Tuning a minibinder against an IPExxxVDY family protein

The target, an IPExxxVDY family protein from a Crocinitomicaceae bacterium: MKYHLEEEYEYDFELFGISTHEKDYRLCWAINNSLKISLERTSEDVELIFPHQKEKYGKFPVFKFEQNEGLDVYYLVGNKWENSQLIEEQKHVDFFLMIQSNHETKNKIILSKLKEIPFVLSAYEINVKELKSKENLIF

The starting binder, 92 residues long: MSIRRRREDYERMSPRELYEAYDEALNEVLQMYLEGEFDNFKVEEYIEQMLEILEALGMEDAVERVRNSKSKEELLAVLNEIADRIRERLRQ

Predicted starting complex, target first:
């Protein structure tokens, strides 16, 4: 059985955390301009119910862009909604940028471009496999 | 009455409060654009709010740039550049 192989395929993407005081559509516009991509708001947000927290609810915006027949997929995902976080162990992250590609992702270039956005306070790479809540990043 | 009260409210707001109002309106316009639901009527209302904010900030050159924009894409780029200008002003 190849259970570990399936897990690696599910989490075979690059993940960047972004901190900013600006709103999701502002950041989305800036990322599109910086990376020369076309993220668009998806028709449905990621919705979570946290049953052990008095049925706490979270609704997180998702922006998506596909190219090369879906072989390259970009997501921009909000981490915060009211008192909820999509990934609770990353409380200081406001948005995640996720990049899934068959080709080598140039992470240092991506980080450099994110940090050049005037209102981005910080950006850094995140090891997805070490996240406890990583299942929340599977759409 | 509500239009007159809105303009008077902006004139009493700090530059930081004005930036926050501008950014909120800009986010609504960007939301409509990025969702493919660009409602010209609602966009015009948000643009008017942003122009009033820019006037309260004394940024007549920015007002002119917004009014002279020739396409949706040019308008949005100009509005985002102006947001960056306001934010940079607040840091100094």

The site centers on a target helix carrying Asp24, Tyr25, Arg26, Cys28 and Trp29, flanked by loop residues including Glu22, Lys23, Arg41, Pro118 and Phe119. The binder meets it with helices 2 and 5. Every structure here, and every gain, loss or tie, is computed rather than measured. Each variant makes substitutions in the baseline, the best binder so far.

1. Q: Would asparagine 80 to tryptophan count as affinity maturation? A: No, it erodes predicted affinity. From helix 5, Asn80 hydrogen-bonds to target Arg26 and rests against target Trp29. The variant cannot be placed reliably, perhaps because the large ring crowds a spot suited to a small polar group.

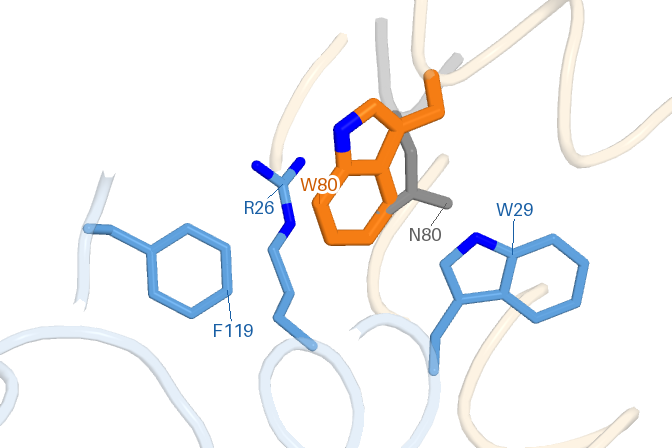
Asparagine 80 to tryptophan near target Arg26, Trp29 and Phe119, with the old side chain gray, the new one orange and target residues blue. Throughout, dashed lines are the polar contacts of just the one model drawn; a bond that most other predictions lack is treated as absent in the text.

2. Q: True or false: aspartate 84 to glutamate with arginine 91 to phenylalanine changes binding very little. A: True, as modelled. The longer Glu84 keeps the salt bridge to target Arg26 and reaches target Pro118, while binder Arg87 no longer sits near Arg26's like charge. Position 91, also on helix 5, makes no lasting target contact either way.

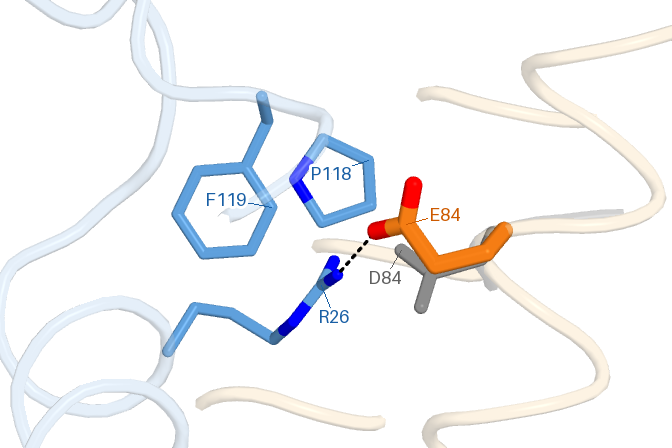
Aspartate 84 to glutamate, with target Arg26, Pro118 and Phe119.

3. Q: With glutamate 73 to glutamine and leucine 76 to phenylalanine, would the binder lose grip? A: No, its predicted grip stays about the same. On helix 5, position 73 still only grazes target Trp29, and Phe76 leans on that ring as leucine does, swapping one hydrophobic contact for another.

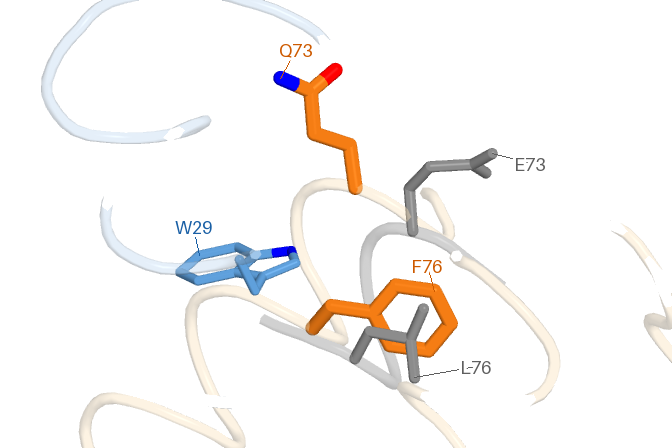
Leucine 76 to phenylalanine and glutamate 73 to glutamine, with target Trp29.

4. Q: Is leucine 26 to glutamate likely to strengthen binding? A: No, the prediction is weaker binding. Binder Leu26, on helix 2, lies against target Arg26. A salt bridge might seem possible, but the variant's placement is uncertain. The position may need a nonpolar surface more than an opposite charge.

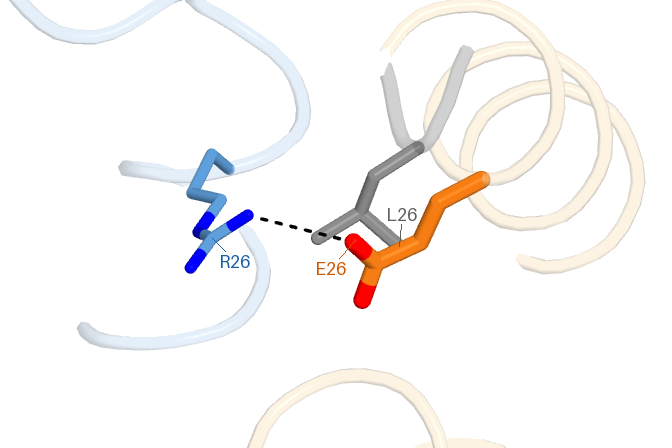
Leucine 26 to glutamate, with target Arg26.

5. Q: Rate glutamine 31 to valine with asparagine 80 to aspartate: helps, hurts, or neutral? A: It hurts predicted binding. In the baseline, Gln31 on helix 2 touches target Tyr25, and Asn80 engages target Arg26 and Trp29. No dependable complex emerges for the variant, and either substitution could be responsible.

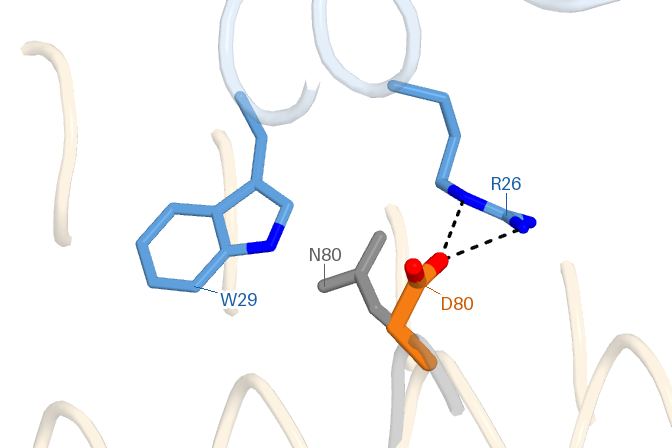
Asparagine 80 to aspartate, with target Arg26 and Trp29.

6. Q: Would leucine 26 to tyrosine mature affinity? A: No, predicted affinity drops sharply. Leucine's contact with target Arg26 gives way to an uncertain binding arrangement. With glutamate also losing here, the space seems to suit a compact, nonpolar side chain.

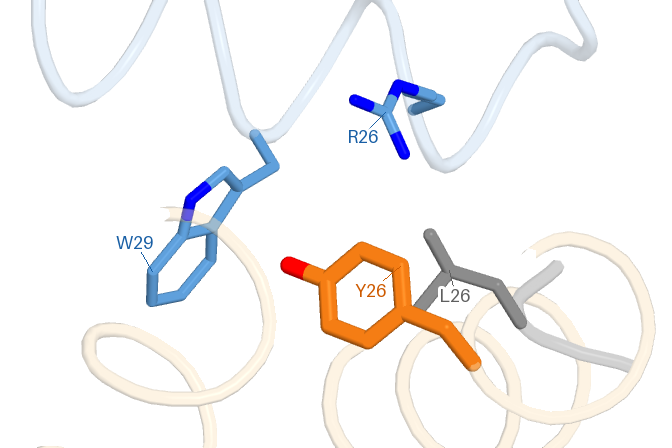
Leucine 26 to tyrosine, with target Arg26 and Trp29.

7. Q: True or false: leucine 30 to phenylalanine with alanine 77 to lysine changes binding very little. A: False; predicted binding improves. Phe30, on helix 2, keeps leucine's contacts with target Tyr25, Arg26 and Trp29, while Lys77 lies against Trp29, which alanine only brushes. Binder Arg87 trades its proximity to target Arg26 for contact with target His21, and binder Glu35 stops packing against target Arg41. Fuller coverage of the aromatic rings may explain the gain, though the credit cannot be divided. Both substitutions enter the baseline.

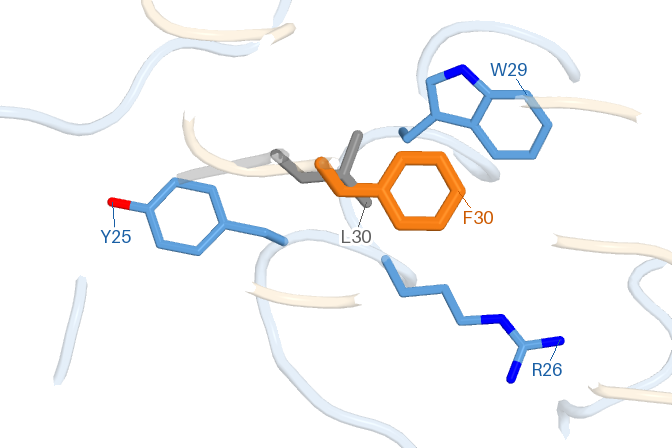
Leucine 30 to phenylalanine, with target Tyr25, Arg26 and Trp29.

8. Q: Would glutamine 31 to arginine loosen the binder's grip? A: No, its predicted grip tightens greatly. Both side chains lie against target Tyr25, so the contacts alone do not explain the jump. Arginine's flat, charged tip may make a cation–π interaction with the ring. Arg31 joins the baseline.

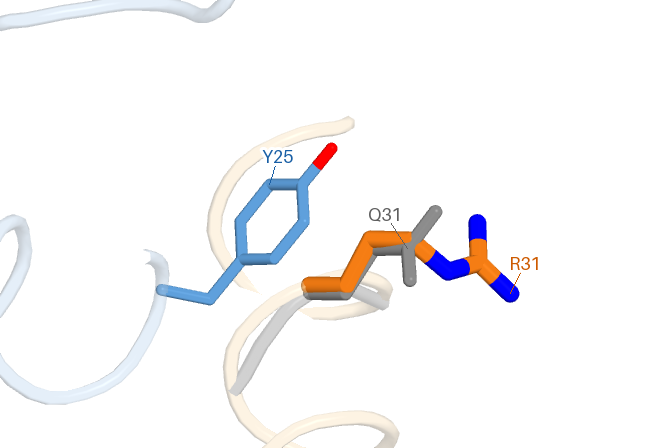
Glutamine 31 to arginine, with target Tyr25.

9. Q: Is asparagine 27 to tyrosine likely to strengthen binding? A: No, it is predicted to weaken it badly. Tyr27, on helix 2, still touches target Lys23 and Tyr25 and hydrogen-bonds to target Asp24, but loses asparagine's hydrogen bonds to the backbone of target Tyr25 and Arg26. Those bonds probably anchor the helix, and new packing between binder Glu35 and target Tyr25 does not compensate.

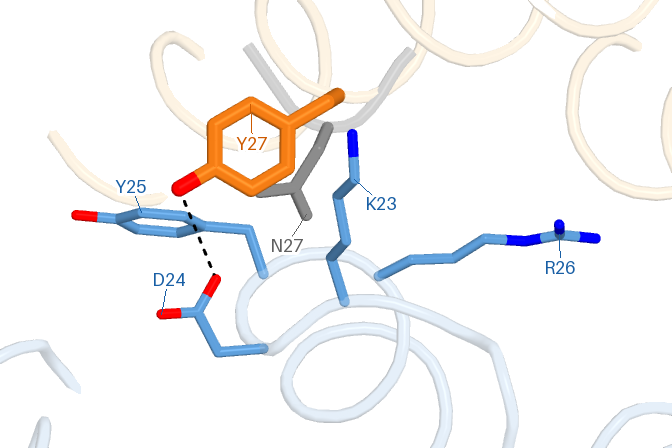
Asparagine 27 to tyrosine, with target Lys23, Asp24, Tyr25 and Arg26.

10. Q: Rate asparagine 80 to aspartate with aspartate 84 to asparagine: helps, hurts, or neutral? A: Neutral, by prediction. Asp80 turns a hydrogen bond with target Arg26 into a salt bridge, keeping the backbone hydrogen bond and the contact with target Trp29. Asn84 does the reverse, from salt bridge to hydrogen bond. Arg26 still has an acidic partner, which may explain the tie.

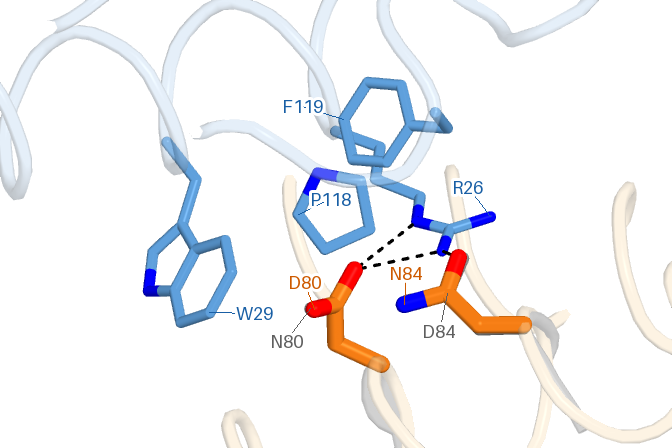
Asparagine 80 to aspartate and aspartate 84 to asparagine, with target Arg26, Trp29, Pro118 and Phe119.

11. Q: Would arginine 31 to lysine with asparagine 80 to aspartate mature affinity? A: No, computed affinity falls steeply. Lys31 still touches target Tyr25, and Asp80 gains a salt bridge to target Arg26, so the contacts show no obvious defect. Asp80 is tolerated in variant 10, which casts suspicion on losing arginine, but here it also sits beside another acid, Asp84.

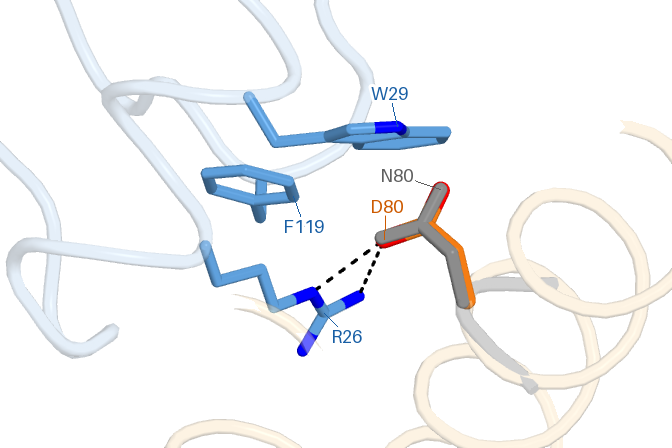
Asparagine 80 to aspartate, with target Arg26, Trp29 and Phe119.

12. Q: True or false: arginine 31 to phenylalanine with lysine 77 to glutamate changes binding very little. A: False; modelled binding deteriorates severely. Arg31 and Lys77 rest on target Tyr25 and Trp29 respectively, and without them the binder has no trustworthy placement. Both substitutions remove a positive charge beside an aromatic ring, but their effects cannot be separated.

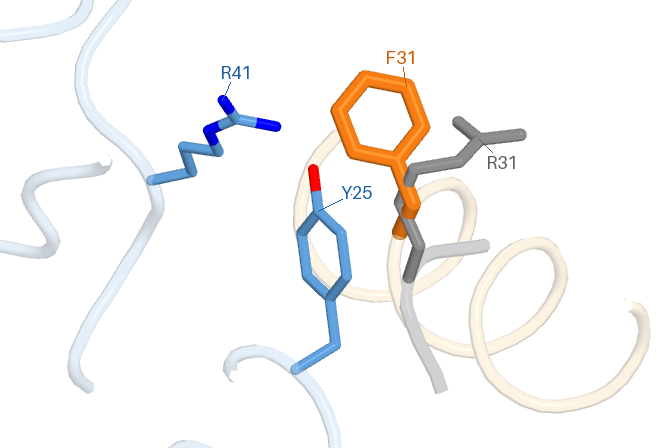
Arginine 31 to phenylalanine, with target Tyr25 and Arg41.

13. Q: With asparagine 27 to tyrosine and glutamate 81 to aspartate, would the binder lose grip? A: Yes, its predicted grip loosens greatly. Tyr27 again gives up the hydrogen bonds to the backbone of target Tyr25 and Arg26. Position 81, on helix 5, has no consistent target contact as either acid, and variant 9 shows that tyrosine alone suffices for a large loss.

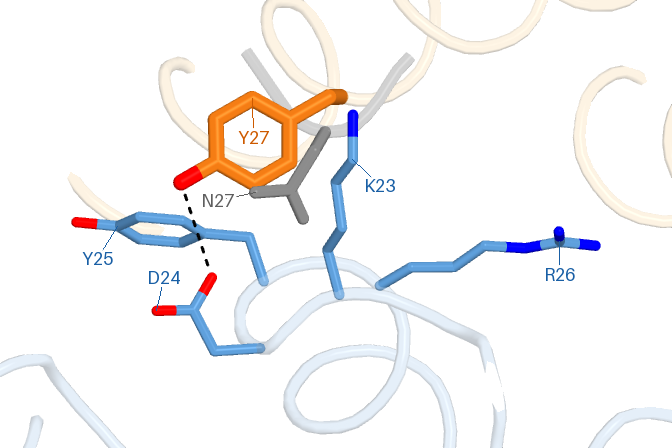
Asparagine 27 to tyrosine, with target Lys23, Asp24, Tyr25 and Arg26.

14. Q: Is leucine 34 to tyrosine likely to strengthen binding? A: No, much weaker binding is expected. Leu34, on helix 2, nestles against target Tyr25, Cys28 and Trp29. The variant cannot be positioned with confidence, possibly because tyrosine is too long or too polar for this patch.

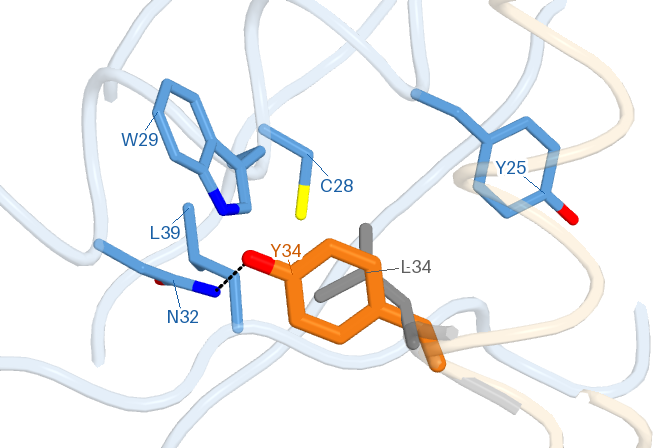
Leucine 34 to tyrosine, with target Tyr25, Cys28, Trp29, Asn32 and Leu39.

15. Q: Rate aspartate 23 to leucine with arginine 87 to glutamate: helps, hurts, or neutral? A: It hurts predicted binding badly. Asp23, on helix 2, forms a salt bridge with target Lys23, despite sitting near acidic target Glu22; leucine merely skims target Glu22 and Arg26. Glu87 loses arginine's salt bridge to Glu22 and its contact with target His21. Binder Tyr19 and Asn27 also lose hydrogen bonds to target Glu22 and Asp24 respectively, though binder Asp84 now reaches target Pro118. This polar network appears to matter, but neither substitution can be singled out.

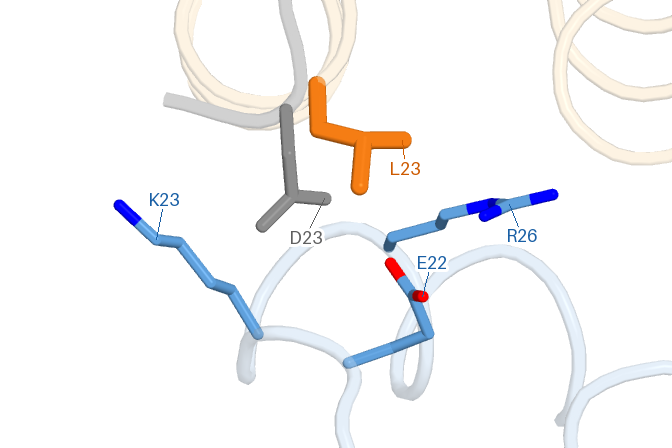
Aspartate 23 to leucine, with target Glu22, Lys23 and Arg26.

16. Q: Would leucine 34 to isoleucine mature affinity? A: No, predicted affinity stays about flat. Ile34 keeps the contacts with target Tyr25, Cys28 and Trp29. Set beside tyrosine's result, this suggests that size and nonpolar character matter more here than branching.

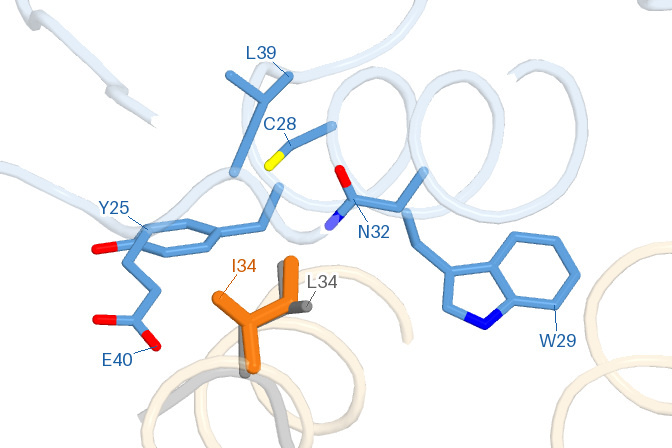
Leucine 34 to isoleucine, with target Tyr25, Cys28, Trp29, Asn32 and Leu39.

17. Q: True or false: alanine 83 to glutamine changes binding very little. A: False; computed binding deteriorates sharply. Ala83, on helix 5, only just reaches target Arg26. Glutamine presses against it and hydrogen-bonds to both it and target Glu22, but binder Leu26 loses its contact with Arg26. The larger side chain may disturb an arginine that is already well seated.

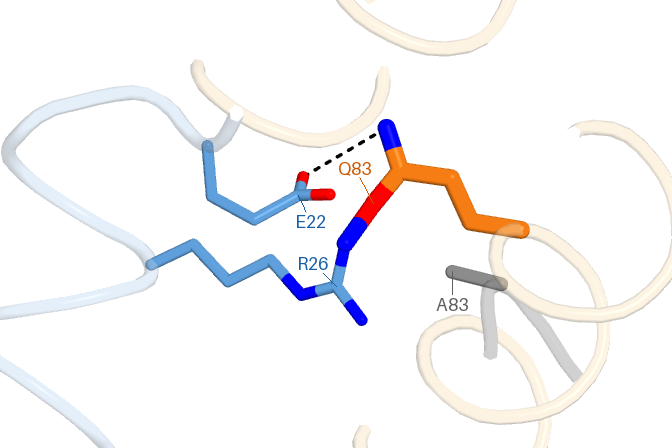
Alanine 83 to glutamine, with target Glu22 and Arg26.

The best design is variant 8, which carries leucine 30 to phenylalanine, glutamine 31 to arginine and alanine 77 to lysine. It is predicted to bind far better than the start, with a confidently modelled interface.

Its sequence: MSIRRRREDYERMSPRELYEAYDEALNEVFRMYLEGEFDNFKVEEYIEQMLEILEALGMEDAVERVRNSKSKEELLKVLNEIADRIRERLRQ

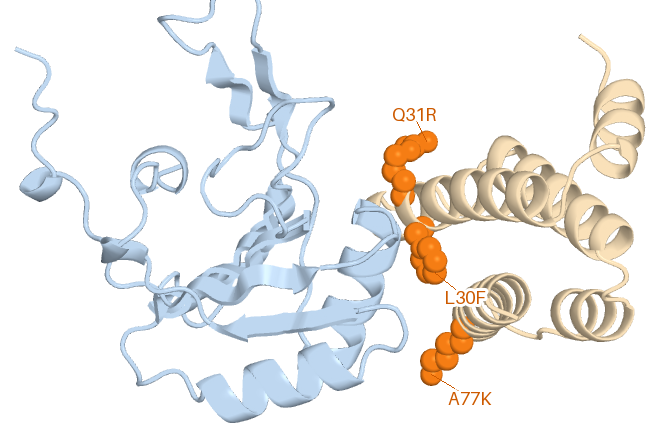
The final complex, with the target pale blue, the binder pale orange and side chains that differ from the start as orange spheres.

So what does this target want? The predictions favor covering its Tyr25, Arg26 and Trp29. On the binder, that means arginine at 31 against Tyr25, phenylalanine at 30 together with lysine at 77 around Trp29, and medium-sized aliphatic side chains at 26 and 34. Position 76 appears to accept leucine or phenylalanine.

They also favor precise polar partners: binder Asn27 for the target's backbone, an acid and an amide at binder positions 80 and 84, in either order, for target Arg26, and binder Asp23 and Arg87 for target Lys23 and Glu22. They disfavor tyrosine at binder positions 26, 27 and 34, glutamate at 26, tryptophan at 80 and glutamine at 83, where new hydrogen bonds come at the expense of existing packing.